Mutating a helical minibinder against a cytoplasmic protein

The starting design is a 90-residue minibinder that lays its first and fourth helices against a largely helical target, a cytoplasmic protein or possibly one domain of it.

Target sequence: MVQIEPESITAVVNRLRRAQGQIGGVLRMIEEGRDCQDIVTQLAAVSRAVDRAGFAVIAAGLKQCLIESDGADTLDTKTMEKLFLSLA

Starting design: SKEFKERLKKLAKGIFLIFIARFVKLHIGVPKEEKEGAYEGIKKYIEENDDITKEKFEEILDKYVKSKKFREDLREYFEDFHKLYQFISQ

Folding the sequences together gives this model.
């Protein structure tokens, strides 16, 4: 089983914390009655932050695959690819 | 093995390009032509080169990207990819 290194966990958590803060911003815009266009623009920012978190998870997984599979095909790269692409 | 590393490098590039395509589109206030030019420039550079450097990536940003925020966002995302790519390439 692939375990995510502590440094990689920190990156994922940091990306998600940014997304969480941005969601708070969207809620504030709705409370203030901001224009729909402004709200959608901020939601796009939330989406970008979540995507960066997703990439961080994938990066951590690929790094771990390299560490644990020293040239042996003990991990199915296609299975890992399918899993990671499901986030796209 | 060298062959396994090459497969992981290609996979990392492919995943980055898929994510960056969506990331670029999510910059609502940036002109469509600027976003398309940036994406195509990044895609060409990443696909055609084994040695990926921050300096050459900045040259692509200089050529295609006018928006300050868009440039900063692309730079940060590239740094995430570049750390992974360098780790695989060791």
């Amino acid at each position: 089983m692939v375990q995510i290194e502590p440094e990689s966990i920190t990156a994922v958590v940091n990306r998600l914390r940014r997304a969480q803060g941005q969601i708070g911003g969207v809620l504030r815009m709705i409370e203030e009655g901001r224009d729909c266009q402004d709200i959608v623009t901020q939601l796009a920012a939330v989406s970008r932050a979540v995507d960066r978190a997703g990439f961080a998870v994938i990066a951590a997984g690929l790094k771990q695959c390299l560490i644990e599979s020293d040239g042996a095909d003990t991990l199915d790269t296609k299975t890992m690819e399918k899993l990671f692409l499901s986030l796209a | 093995s060298k062959e396994f590393k090459e497969r992981l490098k290609k996979l990392a590039k492919g995943i980055f390009l898929i994510f960056i395509a969506r990331f670029v589109k999510l910059h609502i206030g940036v002109p469509k032509e600027e976003k398309e030019g940036a994406y195509e420039g990044i895609k060409k550079y990443i696909e055609e080169n084994d040695d990926i450097t921050k300096e050459k990536f900045e040259e692509i940003l200089d050529k295609y990207v006018k928006s300050k925020k868009f440039r900063e966002d692309l730079r940060e995302y590239f740094e995430d990819f570049h750390k992974l790519y360098q780790f695989i390439s060791q």

Nothing here has been tested in the laboratory: the structures and all changes in binding are computed.

On binder helix 1, F4 and L8 rest on target L66, while I15 and F19 cover target F55 and I58, and R22 forms a salt bridge with target D51. On binder helix 4, the acidic D73, E76 and D80 face target arginines R48, R52 and R15. Binder Y77 and F81 also meet target F55, and binder L84 and F87 lie along the target helix from A59 to I67. Each variant is built on and compared with the best design so far, called the parent sequence. Mutations always refer to the binder.

1. What does L8F/D80T/F81A/F87Q do to the starting design? Prediction: Computed binding goes down sharply. The variant cannot be placed reliably on the target, so its contacts are unknown. In the parent sequence, binder F81 lies against target F55, and F87 against target K63, L66 and I67. Removing both rings along with the salt bridges of D80 plausibly strips helix 4 of much of its hold.

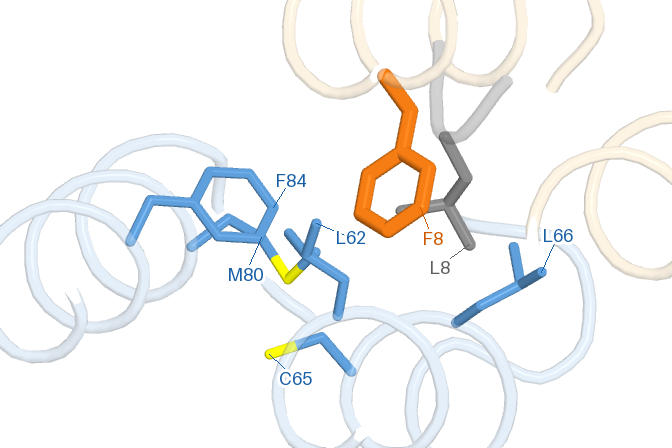
L8F is shown near target L62, C65 and L66, with the old side chain gray, the new one orange and target residues blue. Here and below, any dashes link polar atoms that lie close in one sampled model; the text goes by what most predictions agree on, which may be fewer bonds.

2. How does F4Y/F19I/H27W/L84Y fare? Prediction: Computed binding goes far down, and no dependable complex emerges. Isoleucine has less reach than binder F19, which spans target D51, G54, F55, I58 and L87. Tyrosine might also crowd the place of binder L84 beside target A59, L62 and K63. Neither explanation can be separated from the other mutations.

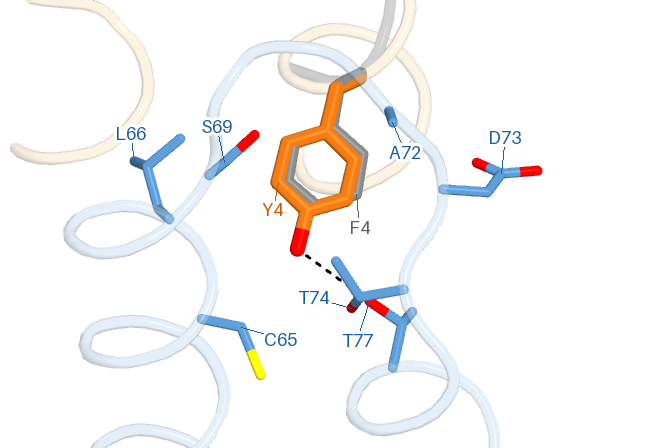
F4Y is shown beside target C65, L66 and S69.

3. What follows from F19L/F23W/E76D/D80L? Prediction: Computed binding goes down. Binder L19 reaches only target F55 and F84, although W23 adds a contact with target D51. The shorter D76 merely grazes target R52, and L80 cannot form salt bridges with target R15 and R52. Binder F16 and Y77 also come away from target F55, so thinner packing and lost charge pairs may both contribute.

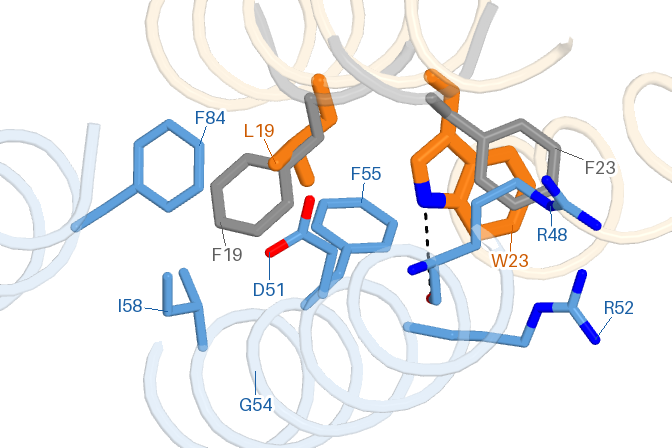
F19L and F23W appear with target R48, D51, R52, F55 and F84.

4. Which way does S1N/L8Y/L84T/F87V move the design? Prediction: Computed binding goes down. Binder Y8 leaves target L66 for L62 and a hydrogen bond to the backbone of target T77. Binder T84 bonds to the backbone of target A59 but gives up target L62 and K63, and V87 no longer reaches target L66. The new hydrogen bonds apparently do not repay the lost hydrophobic cover.

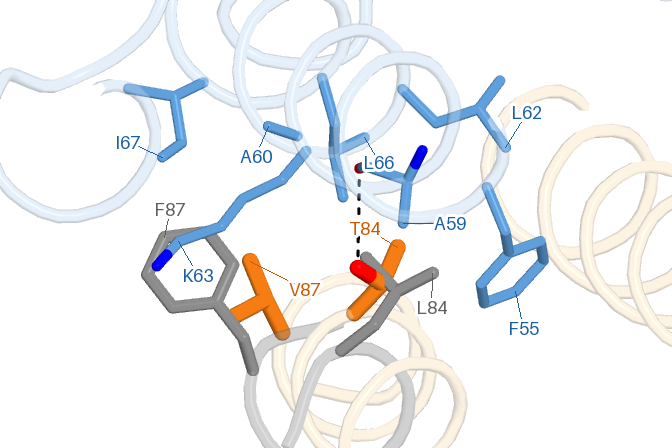
L84T and F87V are drawn against target A59, L62, K63, L66 and I67.

5. What is the effect of F4L/L11I/Y77N/D80I? Prediction: Computed binding stays about level, and the parent sequence is kept. Binder L4 still touches target L66, and I11 adds target F84. N77 trades ring packing for a hydrogen bond to target R52. I80 loses its salt bridges but lies against target R52, F55 and A56, while binder D73 picks up a bridge to that arginine. The gains and losses seem to cancel.

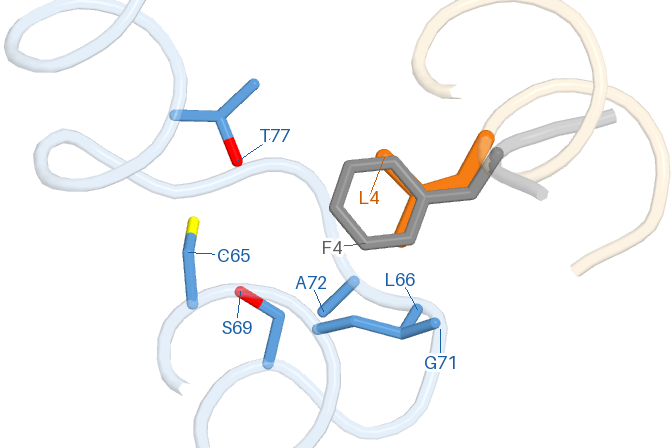
F4L is shown with target C65, L66, S69 and G71.

6. What happens with L8Q/I15V/E76K/F87M? Prediction: Computed binding goes down. The charge reversal at binder position 76 removes a salt bridge with target R52 and puts a lysine near target R18, where repulsion is likely. The smaller V15 loses target F84. Neither Q8 nor M87 keeps contact with target L66, though Q8 gains a hydrogen bond to target E81.

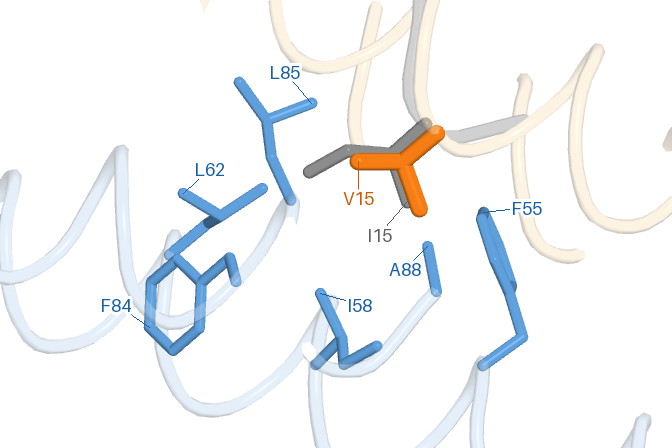
I15V appears among target F55, I58 and F84.

7. How does F4L/R7M/R22E/F81H compare with the parent sequence? Prediction: Computed binding goes down steeply, leaving the bound arrangement uncertain. The two binder arginines being replaced pair with target D73 and D51, and E22 would set one acid against another. H81 also offers target F55 a more polar ring than before. Any of these changes could contribute.

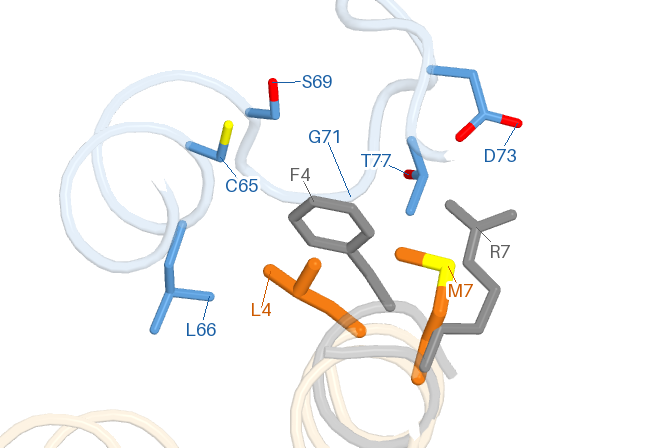
F4L and R7M are shown near target L66, S69 and D73, with the variant laid onto the pose of the parent sequence.

8. What does I15L/F23S/L84V do? Prediction: Computed binding goes up, and this variant becomes the parent sequence. Binder position 15 shifts from target F55, I58 and F84 to target F84 and L85. Leucine branches farther from the backbone than isoleucine and generally suits helices better, which may help here. S23 gives up the ring's packing against target R48 and R52, while V84 keeps target A59, L62 and K63. Binder S1 also gains a backbone hydrogen bond with target G71. No single mutation can be credited.

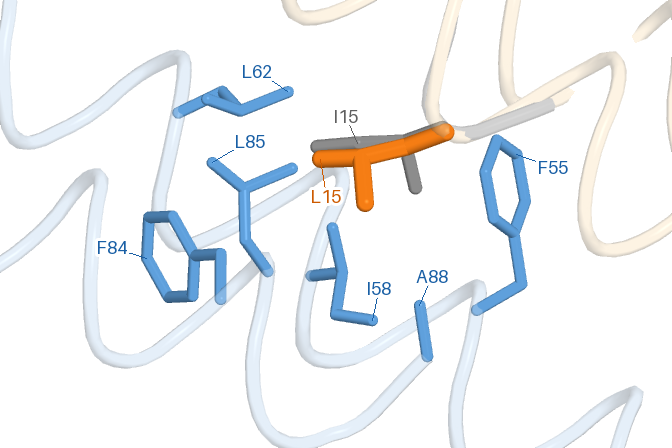
I15L is drawn with target F55, I58, F84 and L85.

9. What comes of R7E/I18P/D80P/F87M? Prediction: Computed binding goes down by a wide margin. Binder E7 loses the arginine's salt bridges with target D73 and E81, M87 retains only target K63, and F4 lifts off target L66 and G71. Both prolines fall within helices, where they cannot donate a backbone hydrogen bond, so distortion is a likely further cost even though P80 still touches target F55.

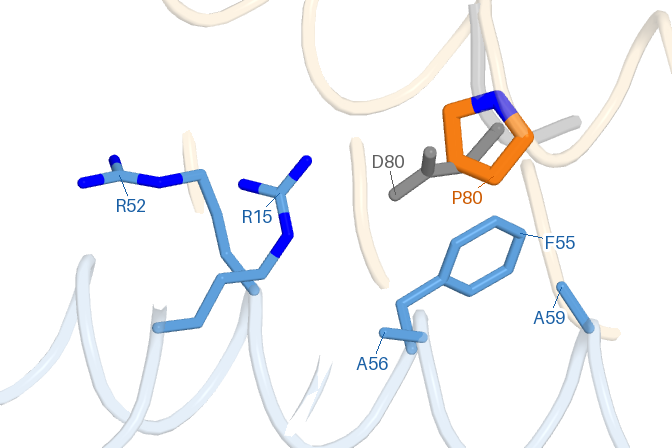
D80P is shown beside target R15, R52 and F55.

10. How does the design respond to L8Q/D80R/F81T? Prediction: Computed binding goes down sharply, with no trustworthy placement of the binder. In the parent sequence, binder D80 pairs with target R15, so arginine would bring positive charge to an already positive patch. Q8 and T81 would also replace hydrophobic partners of target L66 and F55 with polar ones.

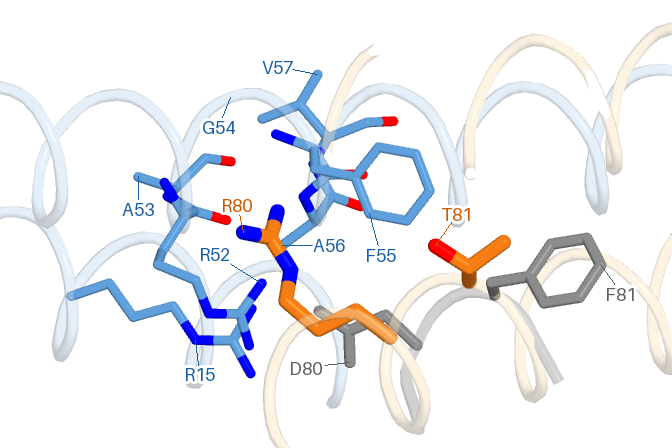
D80R and F81T appear near target R15, R52 and F55, with the variant superimposed on the pose of the parent sequence.

11. What is the result of V24I/K69E/F70M/K83D? Prediction: Computed binding goes up, and all four mutations pass into the parent sequence. Binder K69 sits near the like charge of target R48, whereas E69 forms a salt bridge with it. D83 pairs with target K63 from a position that previously had no lasting contact, and binder E76 gains a bridge to target R15. Better charge matching is the likeliest explanation, though I24 and M70, which make no consistent target contact, could act through the binder's fold.

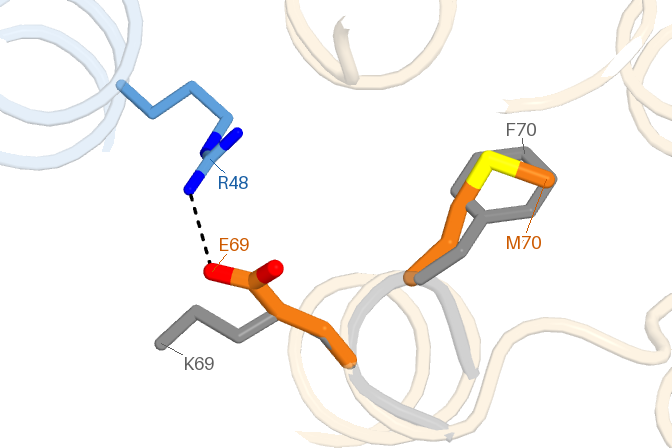
K69E and F70M are shown with target R48.

12. Where does R22L/F81H/D83E lead? Prediction: Computed binding goes far down, and the complex is too uncertain to read. Leucine can reproduce neither the salt bridge from binder R22 to target D51 nor its hydrogen bonds to the backbone of target L87 and A88. D83E preserves charge. As in variant 7, however, the loss of R22 comes with F81H, so their effects remain entangled.

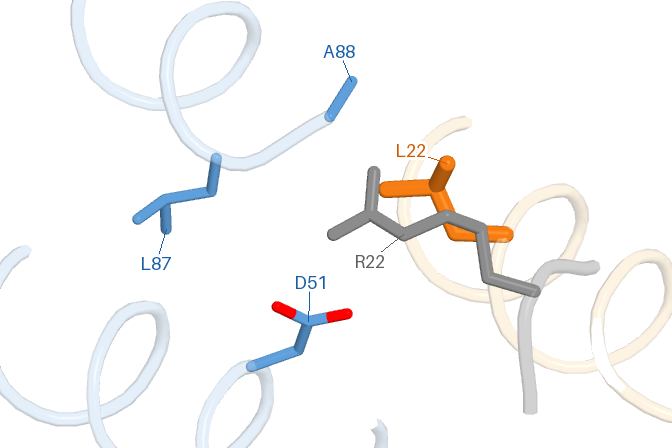
R22L is drawn beside target D51, L87 and A88.

13. What happens with F16W/L26S/D80W/F87W? Prediction: Computed binding goes down heavily, and the binder finds no reliable position. Tryptophans at binder positions 16 and 80 would both border target F55 and may overcrowd it, while W87 must fit beside target K63, L66 and I67. Serine is also probably too small to replace binder L26 against target A44, S47 and R48.

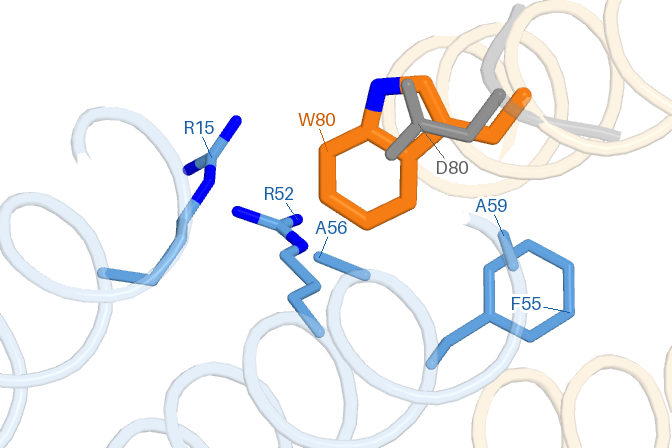
D80W appears with target R15, R52, F55 and A56.

14. How does R7Q/A12D/F81Q fare? Prediction: Computed binding goes down. Binder Q7 forfeits the salt bridges with target D73 and E81 and only brushes target T77. D12 presses a charged group against target L62, and Q81 still meets target F55 but without an aromatic ring. Such polar groups are probably poor partners for these hydrophobic residues, even where contact is made.

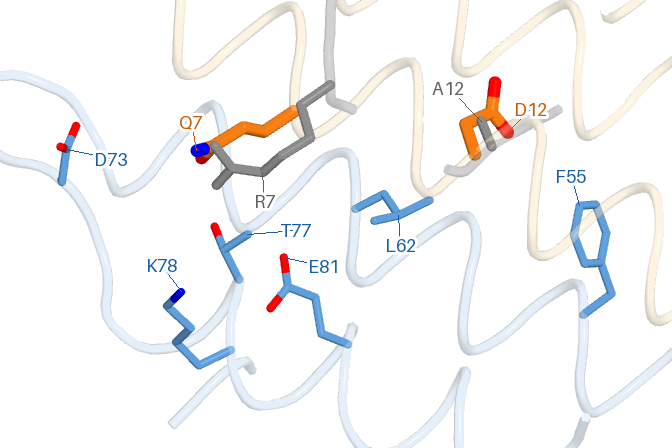
R7Q and A12D are shown near target L62, D73, T77 and E81.

15. What is the effect of F4M/L15I/I24A/V84L? Prediction: Computed binding goes down. Binder M4 loses the ring's contacts with target L66 and G71, and I15 turns from target F84 and L85 back to target F55 and I58. L84 touches the same residues as valine, and A24 stays off the interface. Reversing two mutations from variant 8 may matter, but the accompanying changes prevent a clean test.

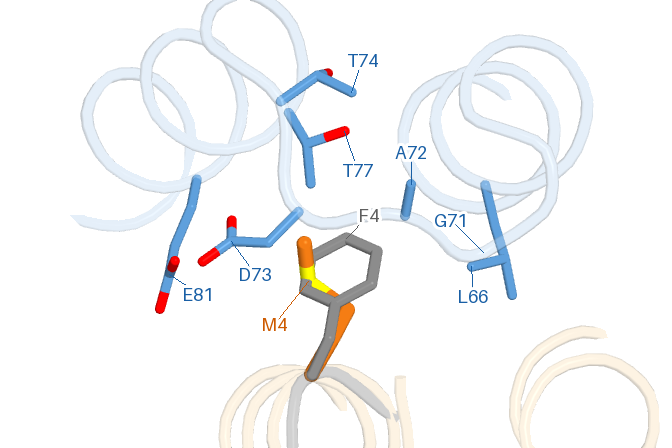
F4M is drawn among target L66, G71, A72, D73 and T77.

16. Which way does L8Q/L11E/L15F/Y77F move the design? Prediction: Computed binding goes down. Binder L11 lies against target E81 and L85, whereas E11 holds neither, perhaps because the two glutamates repel. The other mutations add contacts: Q8 with target E81, F15 with target I58 and F77 with target D51. However, F77 lacks the tyrosine's hydrogen bond to the backbone of target R52.

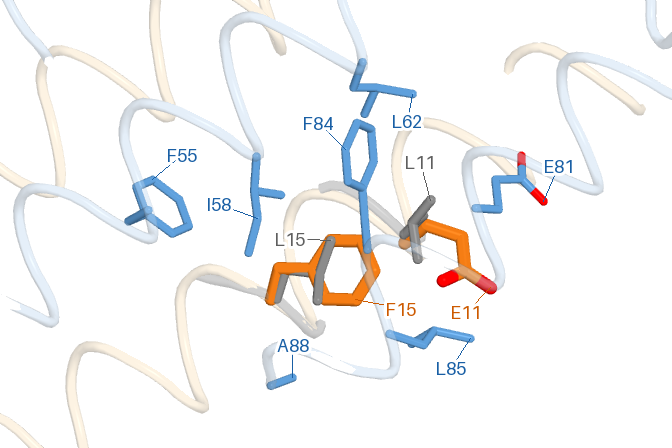
L15F and L11E appear with target I58, E81, F84 and L85.

17. What does R7Y/E76D/D80T do? Prediction: Computed binding is essentially unchanged, so the parent sequence stays. Binder Y7 exchanges salt bridges for packing against target T77 and a hydrogen bond to target E81, and removes a positive charge near target K78. D76 still bridges target R15 and R52, which may explain why T80, touching only target F55, is tolerated.

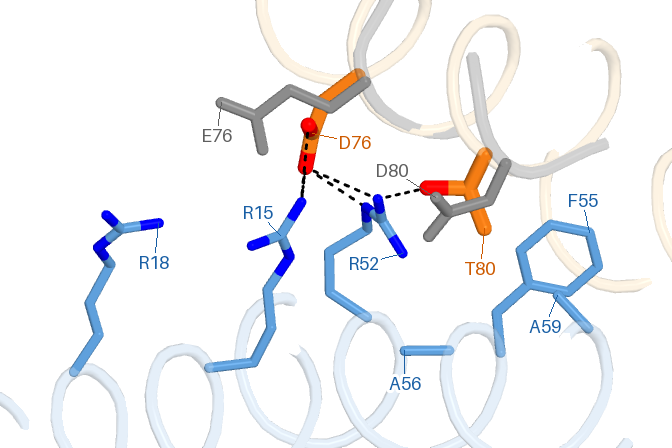
D80T and E76D are shown facing target R15, R18, R52 and F55.

18. What follows from L15Q/F16H/I28T/E76Q? Prediction: Computed binding goes down sharply. Binder Q15 only skims the hydrophobic patch where leucine holds target F84 and L85, and T28 loosens from target A44, although H16 stays against target F55. Q76 has a hydrogen bond to target R52 in place of the salt bridges. Hydrophobic packing and charge pairing appear to weaken together.

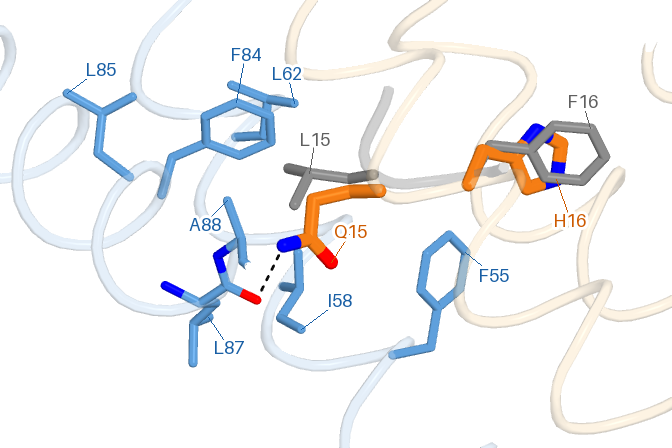
L15Q and F16H are drawn with target F55, I58, F84 and L85.

The best design overall is variant 11, which carries I15L/F23S/V24I/K69E/F70M/K83D/L84V. Its computed binding is far above that of the starting design, and its interface is predicted with confidence.

Final design: SKEFKERLKKLAKGLFLIFIARSIKLHIGVPKEEKEGAYEGIKKYIEENDDITKEKFEEILDKYVKSKEMREDLREYFEDFHDVYQFISQ

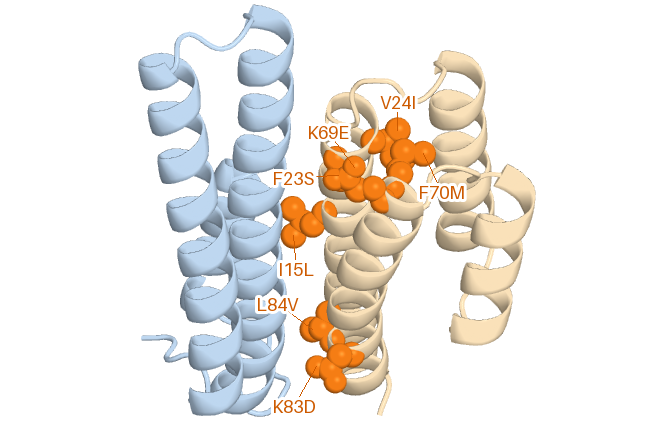
The whole final complex is shown with the target pale blue, the binder pale orange and the side chains that differ from the start as orange spheres.

Against this target, the predictions favor a hydrophobic core bordered by matched charges. Binder F16, F19, Y77 and F81 surround target F55 with aromatic rings, and every variant that replaces F19 or F81 does worse, though always alongside other mutations. Leucines at binder positions 11 and 15 suit the patch around target F84 and L85. Binder F4, L8 and F87 cover target L66, and a compact valine is enough at binder position 84.

Around that core, the predictions favor arginine at binder position 22 for target D51, and an acidic helix 4: binder E69 and D73 for target R48, E76 for target R15 and R52, and D83 for target K63. Binder positions 7 and 80 can give up their charges in some combinations. The changes to avoid are positive charges facing the target's arginines, polar replacements at binder positions 8, 11, 15 and 81, prolines within the contact helices, and several much larger rings introduced at once.